The starting design was an 82-residue helical minibinder against Repetin from Streptomyces.

Target sequence: MLLVAAAGSAAAADKAPLDAPRKAAGGGVAEPRLTGTAKLHRTAGDVIHFSFDAHGGGIDTRGTFRFSHYVEGEGSYAQGRMDCLVSGGPVTVATGVVTKSDLPGLKGKRVGFSVTNDGQRLGYSWAATSDPRSAKDLPQCVSSAPYERVERGGFDVVPFEPEL

Starting binder sequence: MTKKEFLKLFKKELRKVLEERAKKGEKEPTALEFYEIQREVYKKLAKENGLDEKNIPYEFFAWLQAHVKYDEDFSEYFSEFR

Folding the sequences together gives this model.
């Protein structure tokens, strides 16, 4: 019913992103989220885990992330605060800012994530270079493709599609 | 124009740009380079369609990116080596 008026104004909705009401309040739709823990599939002895506990959509997303990468007990971790969650099609993009890490120079950097909505693939953009301190800051809501496969665990996604 | 119509144009133009880069022997873009490519494609299409090209709508742009990241036509270009 309500879509009828919006359908006639579809071009306006597409042109006026976010003039729309705040969706989270009283909308009757489950709050957007990205939660869960997964170990990524690797064949060379790498042990890589990602964990999310993020709630809310768009740039109002709250919550935390943590990830780690170890080979034979040597490695690093990072954790931080989420600052974006946006979905499109079968993919959810998220970003966060590192608040703690044992890698020098990583604190304060934004890391991008992408997760398939079935929770079984993940991509991330944080150490594309050999020196994370030289990496340029990622913009909010920017990440790589979800190219890694989950080996164990997975993510629970309630998508957030922005209004246009 | 609807968001789905814009997405169709966005993917078409993005494919064209990426194919031209590959023909020139350019390496696969990093995440930031890919973001900048997508920004330029957005601005071009916005201009061509009478939309605000100066202020990219933040969440709509993220929505476009999400569709691109899972599309098999693009994911092969944007694999980050692990």
């Amino acid at each position: 019913m309500l879509l009828v008026a919006a359908a006639g104004s579809a071009a306006a909705a597409d042109k006026a992103p976010l003039d729309a009401p705040r969706k989270a309040a009283g909308g009757g739709v489950a709050e957007p989220r990205l939660t869960g823990t997964a170990k990524l599939h690797r064949t060379a002895g790498d042990v890589i885990h990602f964990s999310f506990d993020a709630h809310g959509g768009g740039i109002d997303t709250r919550g935390t992330f943590r990830f780690s990468h170890y080979v034979e007990g040597e490695g690093s971790y990072a954790q931080g605060r989420m600052d974006c969650l946006v979905s499109g099609g079968p993919v959810t993009v998220a970003t966060g800012v590192v608040t703690k890490s044992d890698l020098p120079g990583l604190k304060g950097k934004r890391v991008g994530f992408s997760v398939t909505n079935d929770g079984q693939r993940l991509g991330y953009s944080w150490a594309a270079t050999s020196d994370p301190r030289s990496a340029k800051d990622l913009p909010q809501c920017v990440s790589s493709a979800p190219y890694e496969r989950v080996e164990r665990g997975g993510f629970d996604v309630v998508p957030f599609e922005p209004e246009l | 124009m609807t968001k789905k119509e814009f997405l169709k144009l966005f993917k078409k133009e993005l494919r064209k740009v990426l194919e031209e880069r590959a023909k020139k022997g350019e390496k696969e873009p990093t995440a930031l380079e890919f973001y900048e490519i997508q920004r330029e494609v957005y601005k071009k299409l916005a201009k061509e369609n009478g939309l605000d090209e100066k202020n990219i709508p933040y969440e709509f742009f993220a929505w476009l990116q999400a569709h691109v990241k899972y599309d098999e036509d693009f994911s092969e270009y944007f694999s980050e080596f692990r």

All structures and outcomes described here came from computation and remain unverified by experiment.

The binder's third helix lay across target strand residues Val86, Gly88, Val91 and Val93 and the neighboring loops. Toward one end, binder Glu59, Phe60 and Trp63 met the target's Ile59 loop and C-terminal tail. At the other, binder Lys69 and Tyr70 reached target Ser143 to Pro146. Each mutant was compared with the template, the best design up to that point.

W63Y, in the third helix, was predicted to bind far better and became the template. Tyrosine packed against target Gly88, Glu161 and Pro162, just as tryptophan had. Binder Glu59 gained packing on target Ile59, while binder Lys3 left target Leu164. The smaller, more polar ring may have fitted better beside the acidic tail, though the contacts alone did not explain so large a gain.

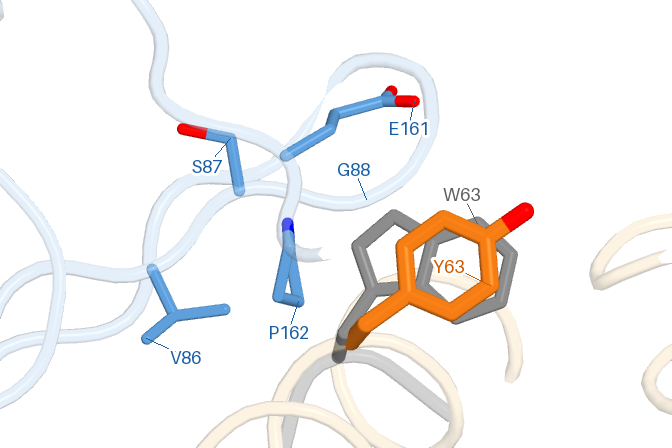
W63Y near target Gly88, Glu161 and Pro162, with the old side chain in gray, the new one in orange and target residues in blue. Dashes in these pictures mark polar contacts in a single prediction; only those that persist from model to model count as bonds in the text.

I56V was predicted to be neutral and was not kept. Neither side chain made lasting contact with the target from this binder loop, so removing a methyl group probably mattered little, although binder Tyr58 picked up packing on target Ile59.

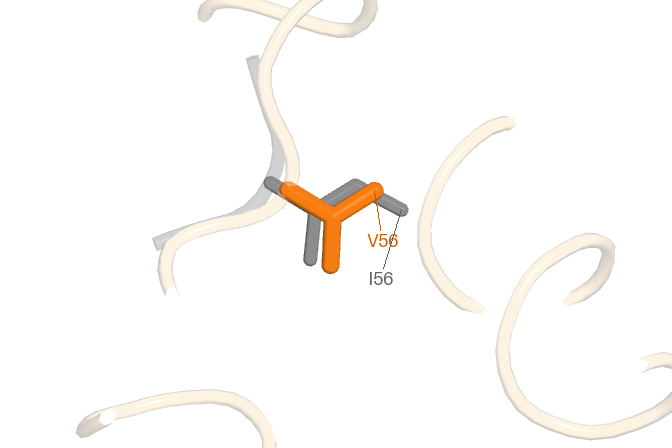
I56V, with no target residue near enough to be drawn.

The calculation strongly disfavored F60V. Binder Phe60 had packed against target Leu164, and the mutant could not be placed reliably on the target. Valine is shorter and less suited to a helix, so it may have lost that hydrophobic contact or weakened the third helix.

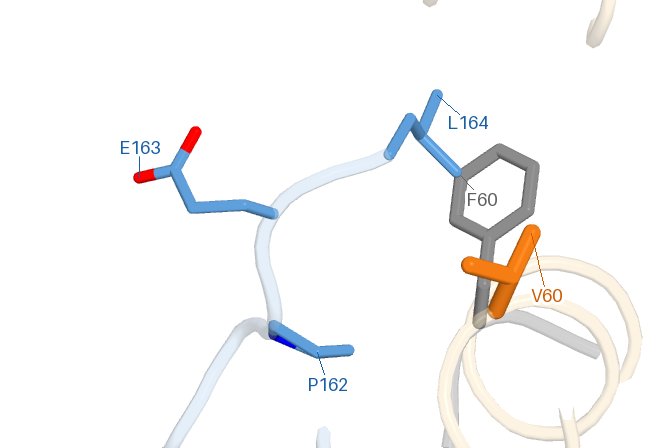
F60V beside target Pro162, Glu163 and Leu164.

Q65I with S79A was predicted to be tolerated, without a gain, and the template stayed. Binder residue 65 only grazed target Cys141 and Val142 in either form, and loop residue 79 had no persistent contact. As the binder shifted, its Tyr58 gained a hydrogen bond to the backbone of target Gln140, while its Ala66 left target Gly88 and Val91, changes that may have offset each other.

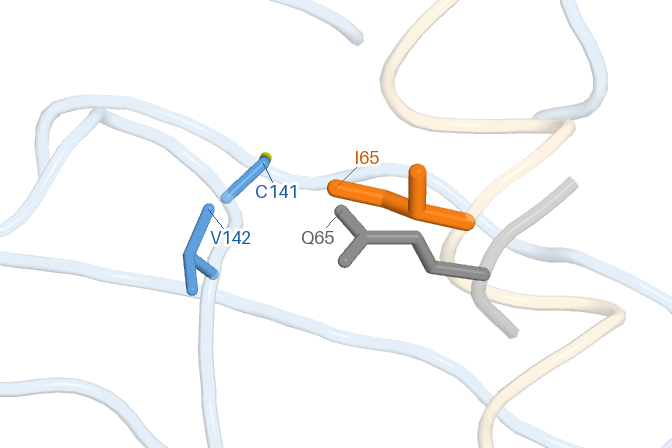
Q65I next to target Cys141 and Val142.

Y35F with L51H left predicted binding about the same and was set aside. Despite a shift in pose, binder Phe35 in the second helix kept tyrosine's packing on target Pro139 and Val142, suggesting that the hydroxyl was dispensable. Binder loop residue 51 remained at the fringe of target Leu164.

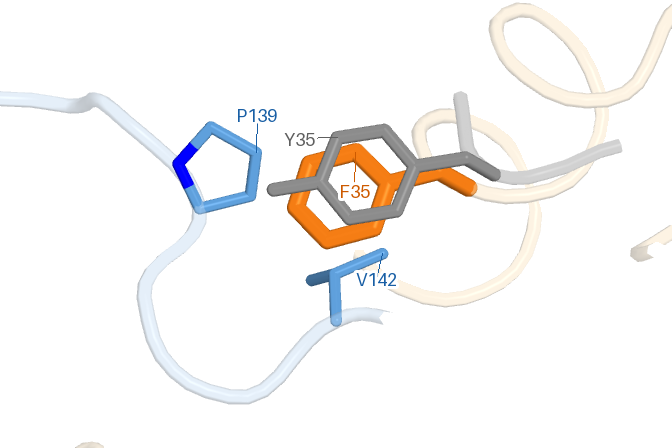
Y35F against target Pro139 and Val142.

A62F with F81E was predicted to be severely damaging, and no dependable pose emerged. Binder Ala62 had faced target Val86 and Cys141 from the third helix, where a phenyl ring may not have had room. Binder Phe81 had only brushed the target's N-terminal segment. Crowding at 62 was plausible, but the two effects could not be separated.

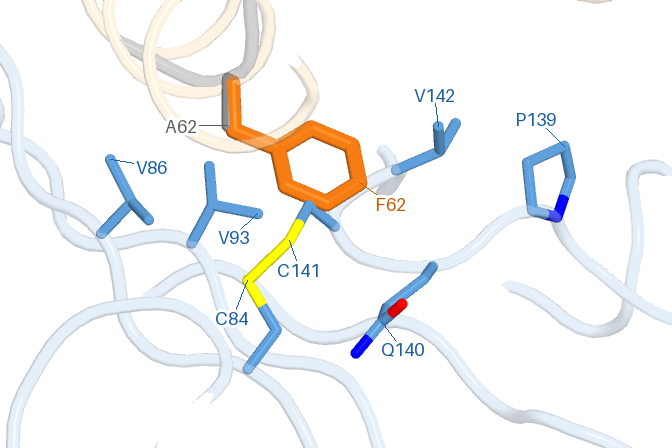
A62F laid onto the template's pose, near target Val86, Val93 and Cys141.

Y70L with S75K was predicted to be beneficial, and both binder loop mutations entered the template. Tyr70 had packed on target Pro90, Val91 and Thr116, whereas Leu70, in a shifted pose, packed on target Val91 and Pro146. Binder residue 75 had no stable contact before or after, and binder Lys69 lost its packing on target Ser143. Leucine may have suited this nonpolar patch better, but neither mutation was tested alone.

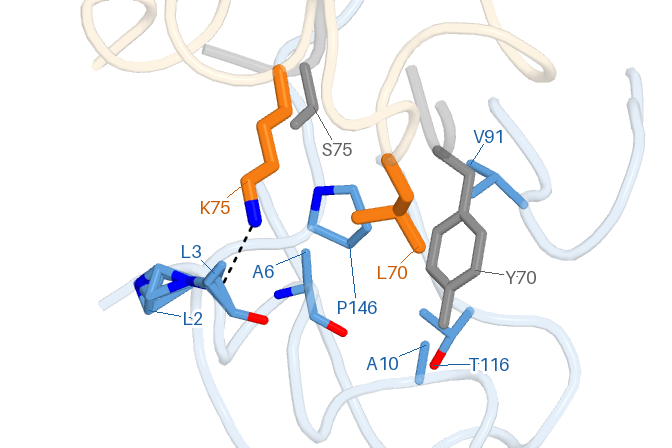
Y70L and S75K, with target residues including Val91, Thr116 and Pro146.

K3Y with E59F was predicted to bind far worse. In the template, Lys3 in the binder's first helix formed a salt bridge with target Glu161 and a hydrogen bond to the backbone of target Pro162. Binder Glu59 packed on target Gly58, Ile59, Val86 and Pro162 and hydrogen-bonded to that isoleucine's backbone. The mutant had no trustworthy pose, perhaps because two polar anchors were replaced at once.

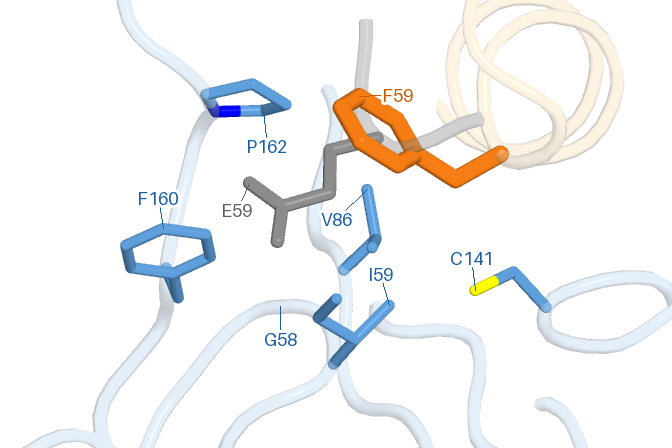
E59F among target Gly58, Ile59, Val86 and Pro162.

A66L was predicted to destabilize the complex greatly. Binder Ala66 had rested on target Gly88 and Val91, while leucine reached target Ser87, Val91 and Val93 and the binder moved. Binder Glu59, Tyr63 and His67 lost packing on target Val86, Glu161 and Gly89, respectively, although binder Phe6 gained target Leu164. The larger side chain probably wedged the helix away from the strands.

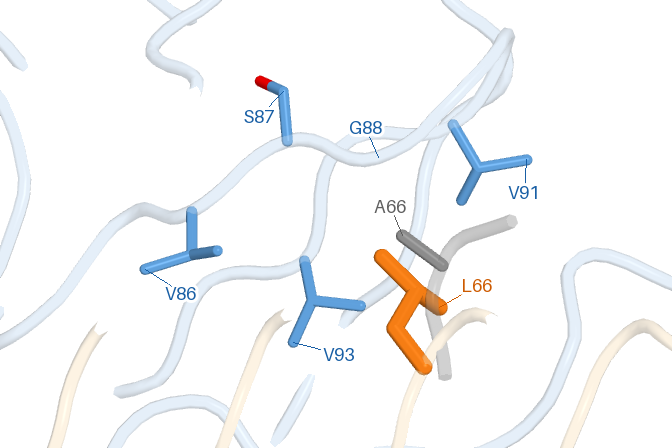
A66L facing target Ser87, Gly88, Val91 and Val93.

A62T was also strongly disfavored by the calculation. Binder Ala62 had touched target Val86, and threonine added target Val93 and Cys141 as the pose changed. More contacts did not mean a better fit: a branched, polar side chain probably sat poorly in this tight, nonpolar spot. A shortage of space would also fit the earlier phenylalanine result.

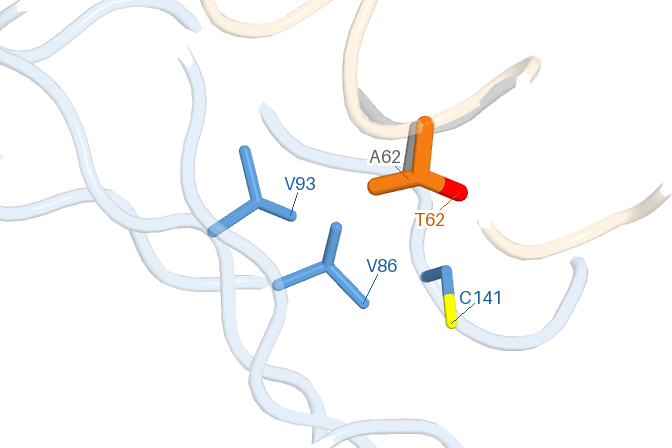
A62T against target Val86, Val93 and Cys141.

A66D with K69Y was predicted to be highly deleterious, leaving the binder without a credible placement. Aspartate would have put a charge where binder Ala66 met target Gly88 and Val91. Tyrosine replaced binder Lys69, which had run along target Val91, Val93 and Ser144 to Pro146 and hydrogen-bonded to the Ser143 backbone. Either change could have been responsible.

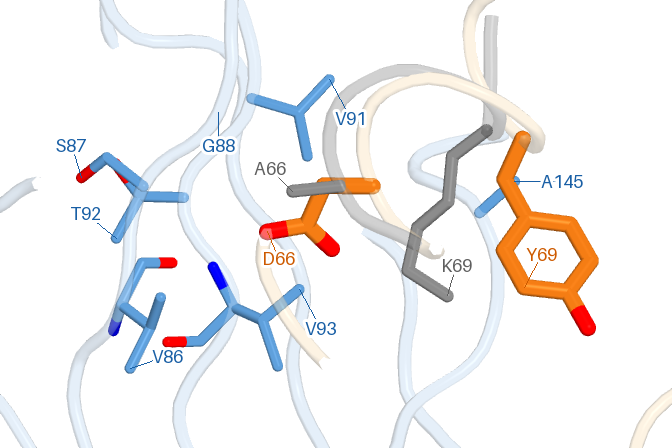
A66D and K69Y laid onto the template's pose, near target Gly88, Val91, Val93 and Ala145.

E59F alone was predicted to bind much worse. In a shifted pose, binder Phe59 retained only target Pro162, losing Gly58, Ile59, Val86 and the backbone hydrogen bond that a phenyl ring cannot make. This mutation was therefore enough for a large loss, and the cost of K3Y remained unknown.

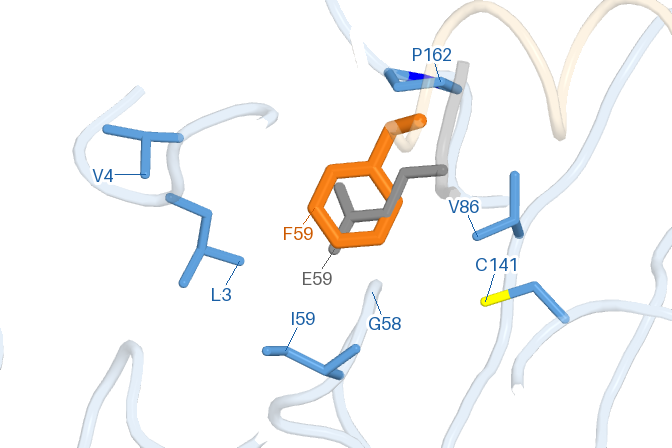
E59F with target Gly58, Ile59, Val86 and Pro162.

F78Y was predicted to be advantageous and joined the template. In the binder's C-terminal loop, Phe78 had scarcely reached target Tyr147, whereas tyrosine packed on both target Ala145 and Tyr147. No new hydrogen bond was seen, so the gain probably came from better seating of the ring.

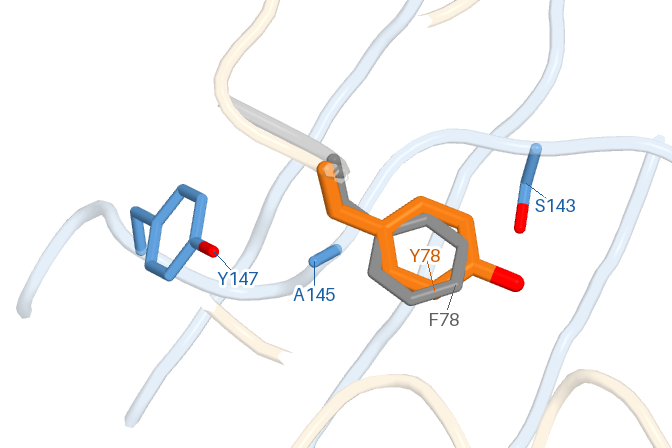
F78Y near target Ser143, Ala145 and Tyr147.

The calculation was indifferent to T2L, which was not retained. Both side chains made only glancing contact with target Leu164. Binder Met1 gained packing on that residue, with no evident benefit.

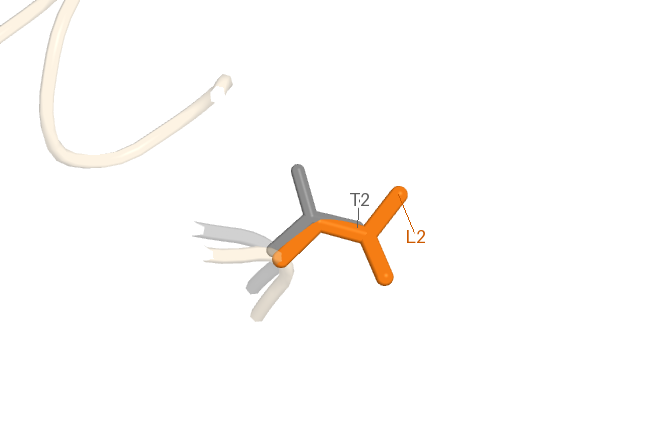
T2L, with no target residue within drawing range.

K69A with F74L was predicted to be very damaging. Binder Lys69 had packed on target Val93, Ser144 and Ala145 and hydrogen-bonded to the Ser143 backbone, while alanine touched only target Val91 and Ala145. The binder shifted, its Tyr58 and Ala62 gaining target Cys141 and its Tyr63 losing target Glu161. Loss of the lysine was the likelier cause, since binder residue 74 had no regular target contact, but F74L could have disturbed the binder's own fold.

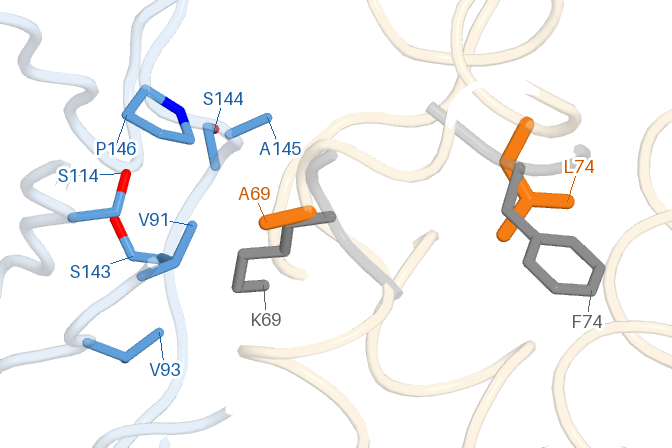
K69A and F74L, with target residues including Val91, Val93, Ser143 and Ala145.

The best design carried W63Y, Y70L, S75K and F78Y. It was predicted to bind far better than the starting design, with a confidently modelled interface in which the backbone of binder Lys75 also hydrogen-bonded to target Tyr147.

Final binder sequence: MTKKEFLKLFKKELRKVLEERAKKGEKEPTALEFYEIQREVYKKLAKENGLDEKNIPYEFFAYLQAHVKLDEDFKEYYSEFR

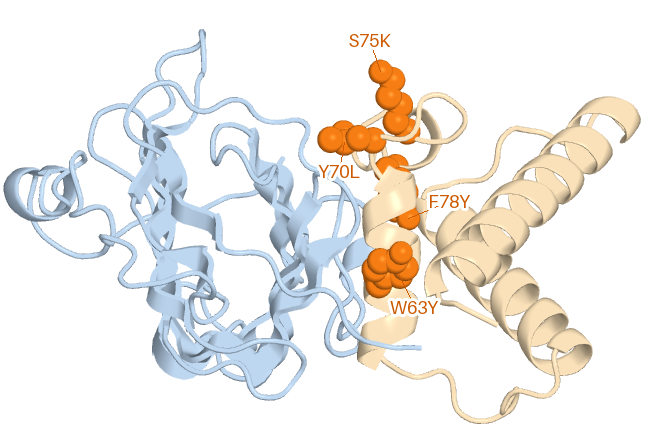
The final complex, with the target in pale blue, the binder in pale orange and the mutated side chains as orange spheres.

Overall, the predictions favored a helix lying close against target Val86, Gly88, Val91 and Val93, with small alanines at binder positions 62 and 66. Around that center they favored polar side chains able to bond to the target's backbone: binder Glu59 to target Ile59 and, on evidence from double mutants only, binder Lys69 to target Ser143. Binder His67 and Lys3 made similar bonds, but their individual value was not established.

Against the target's tail, the calculation preferred phenylalanine to valine at binder position 60 and tyrosine to tryptophan at 63. Near target Ala145 to Tyr147, it favored tyrosine at binder position 78 and leucine at 70, the latter tested only alongside Lys75. Mutations with little or no target contact, at binder positions 2, 51, 56, 65 and 79, offered no predicted gain. The predictions argued against adding bulk or polarity at 62 and 66, shortening Phe60, or replacing the polar anchors with rings or short side chains.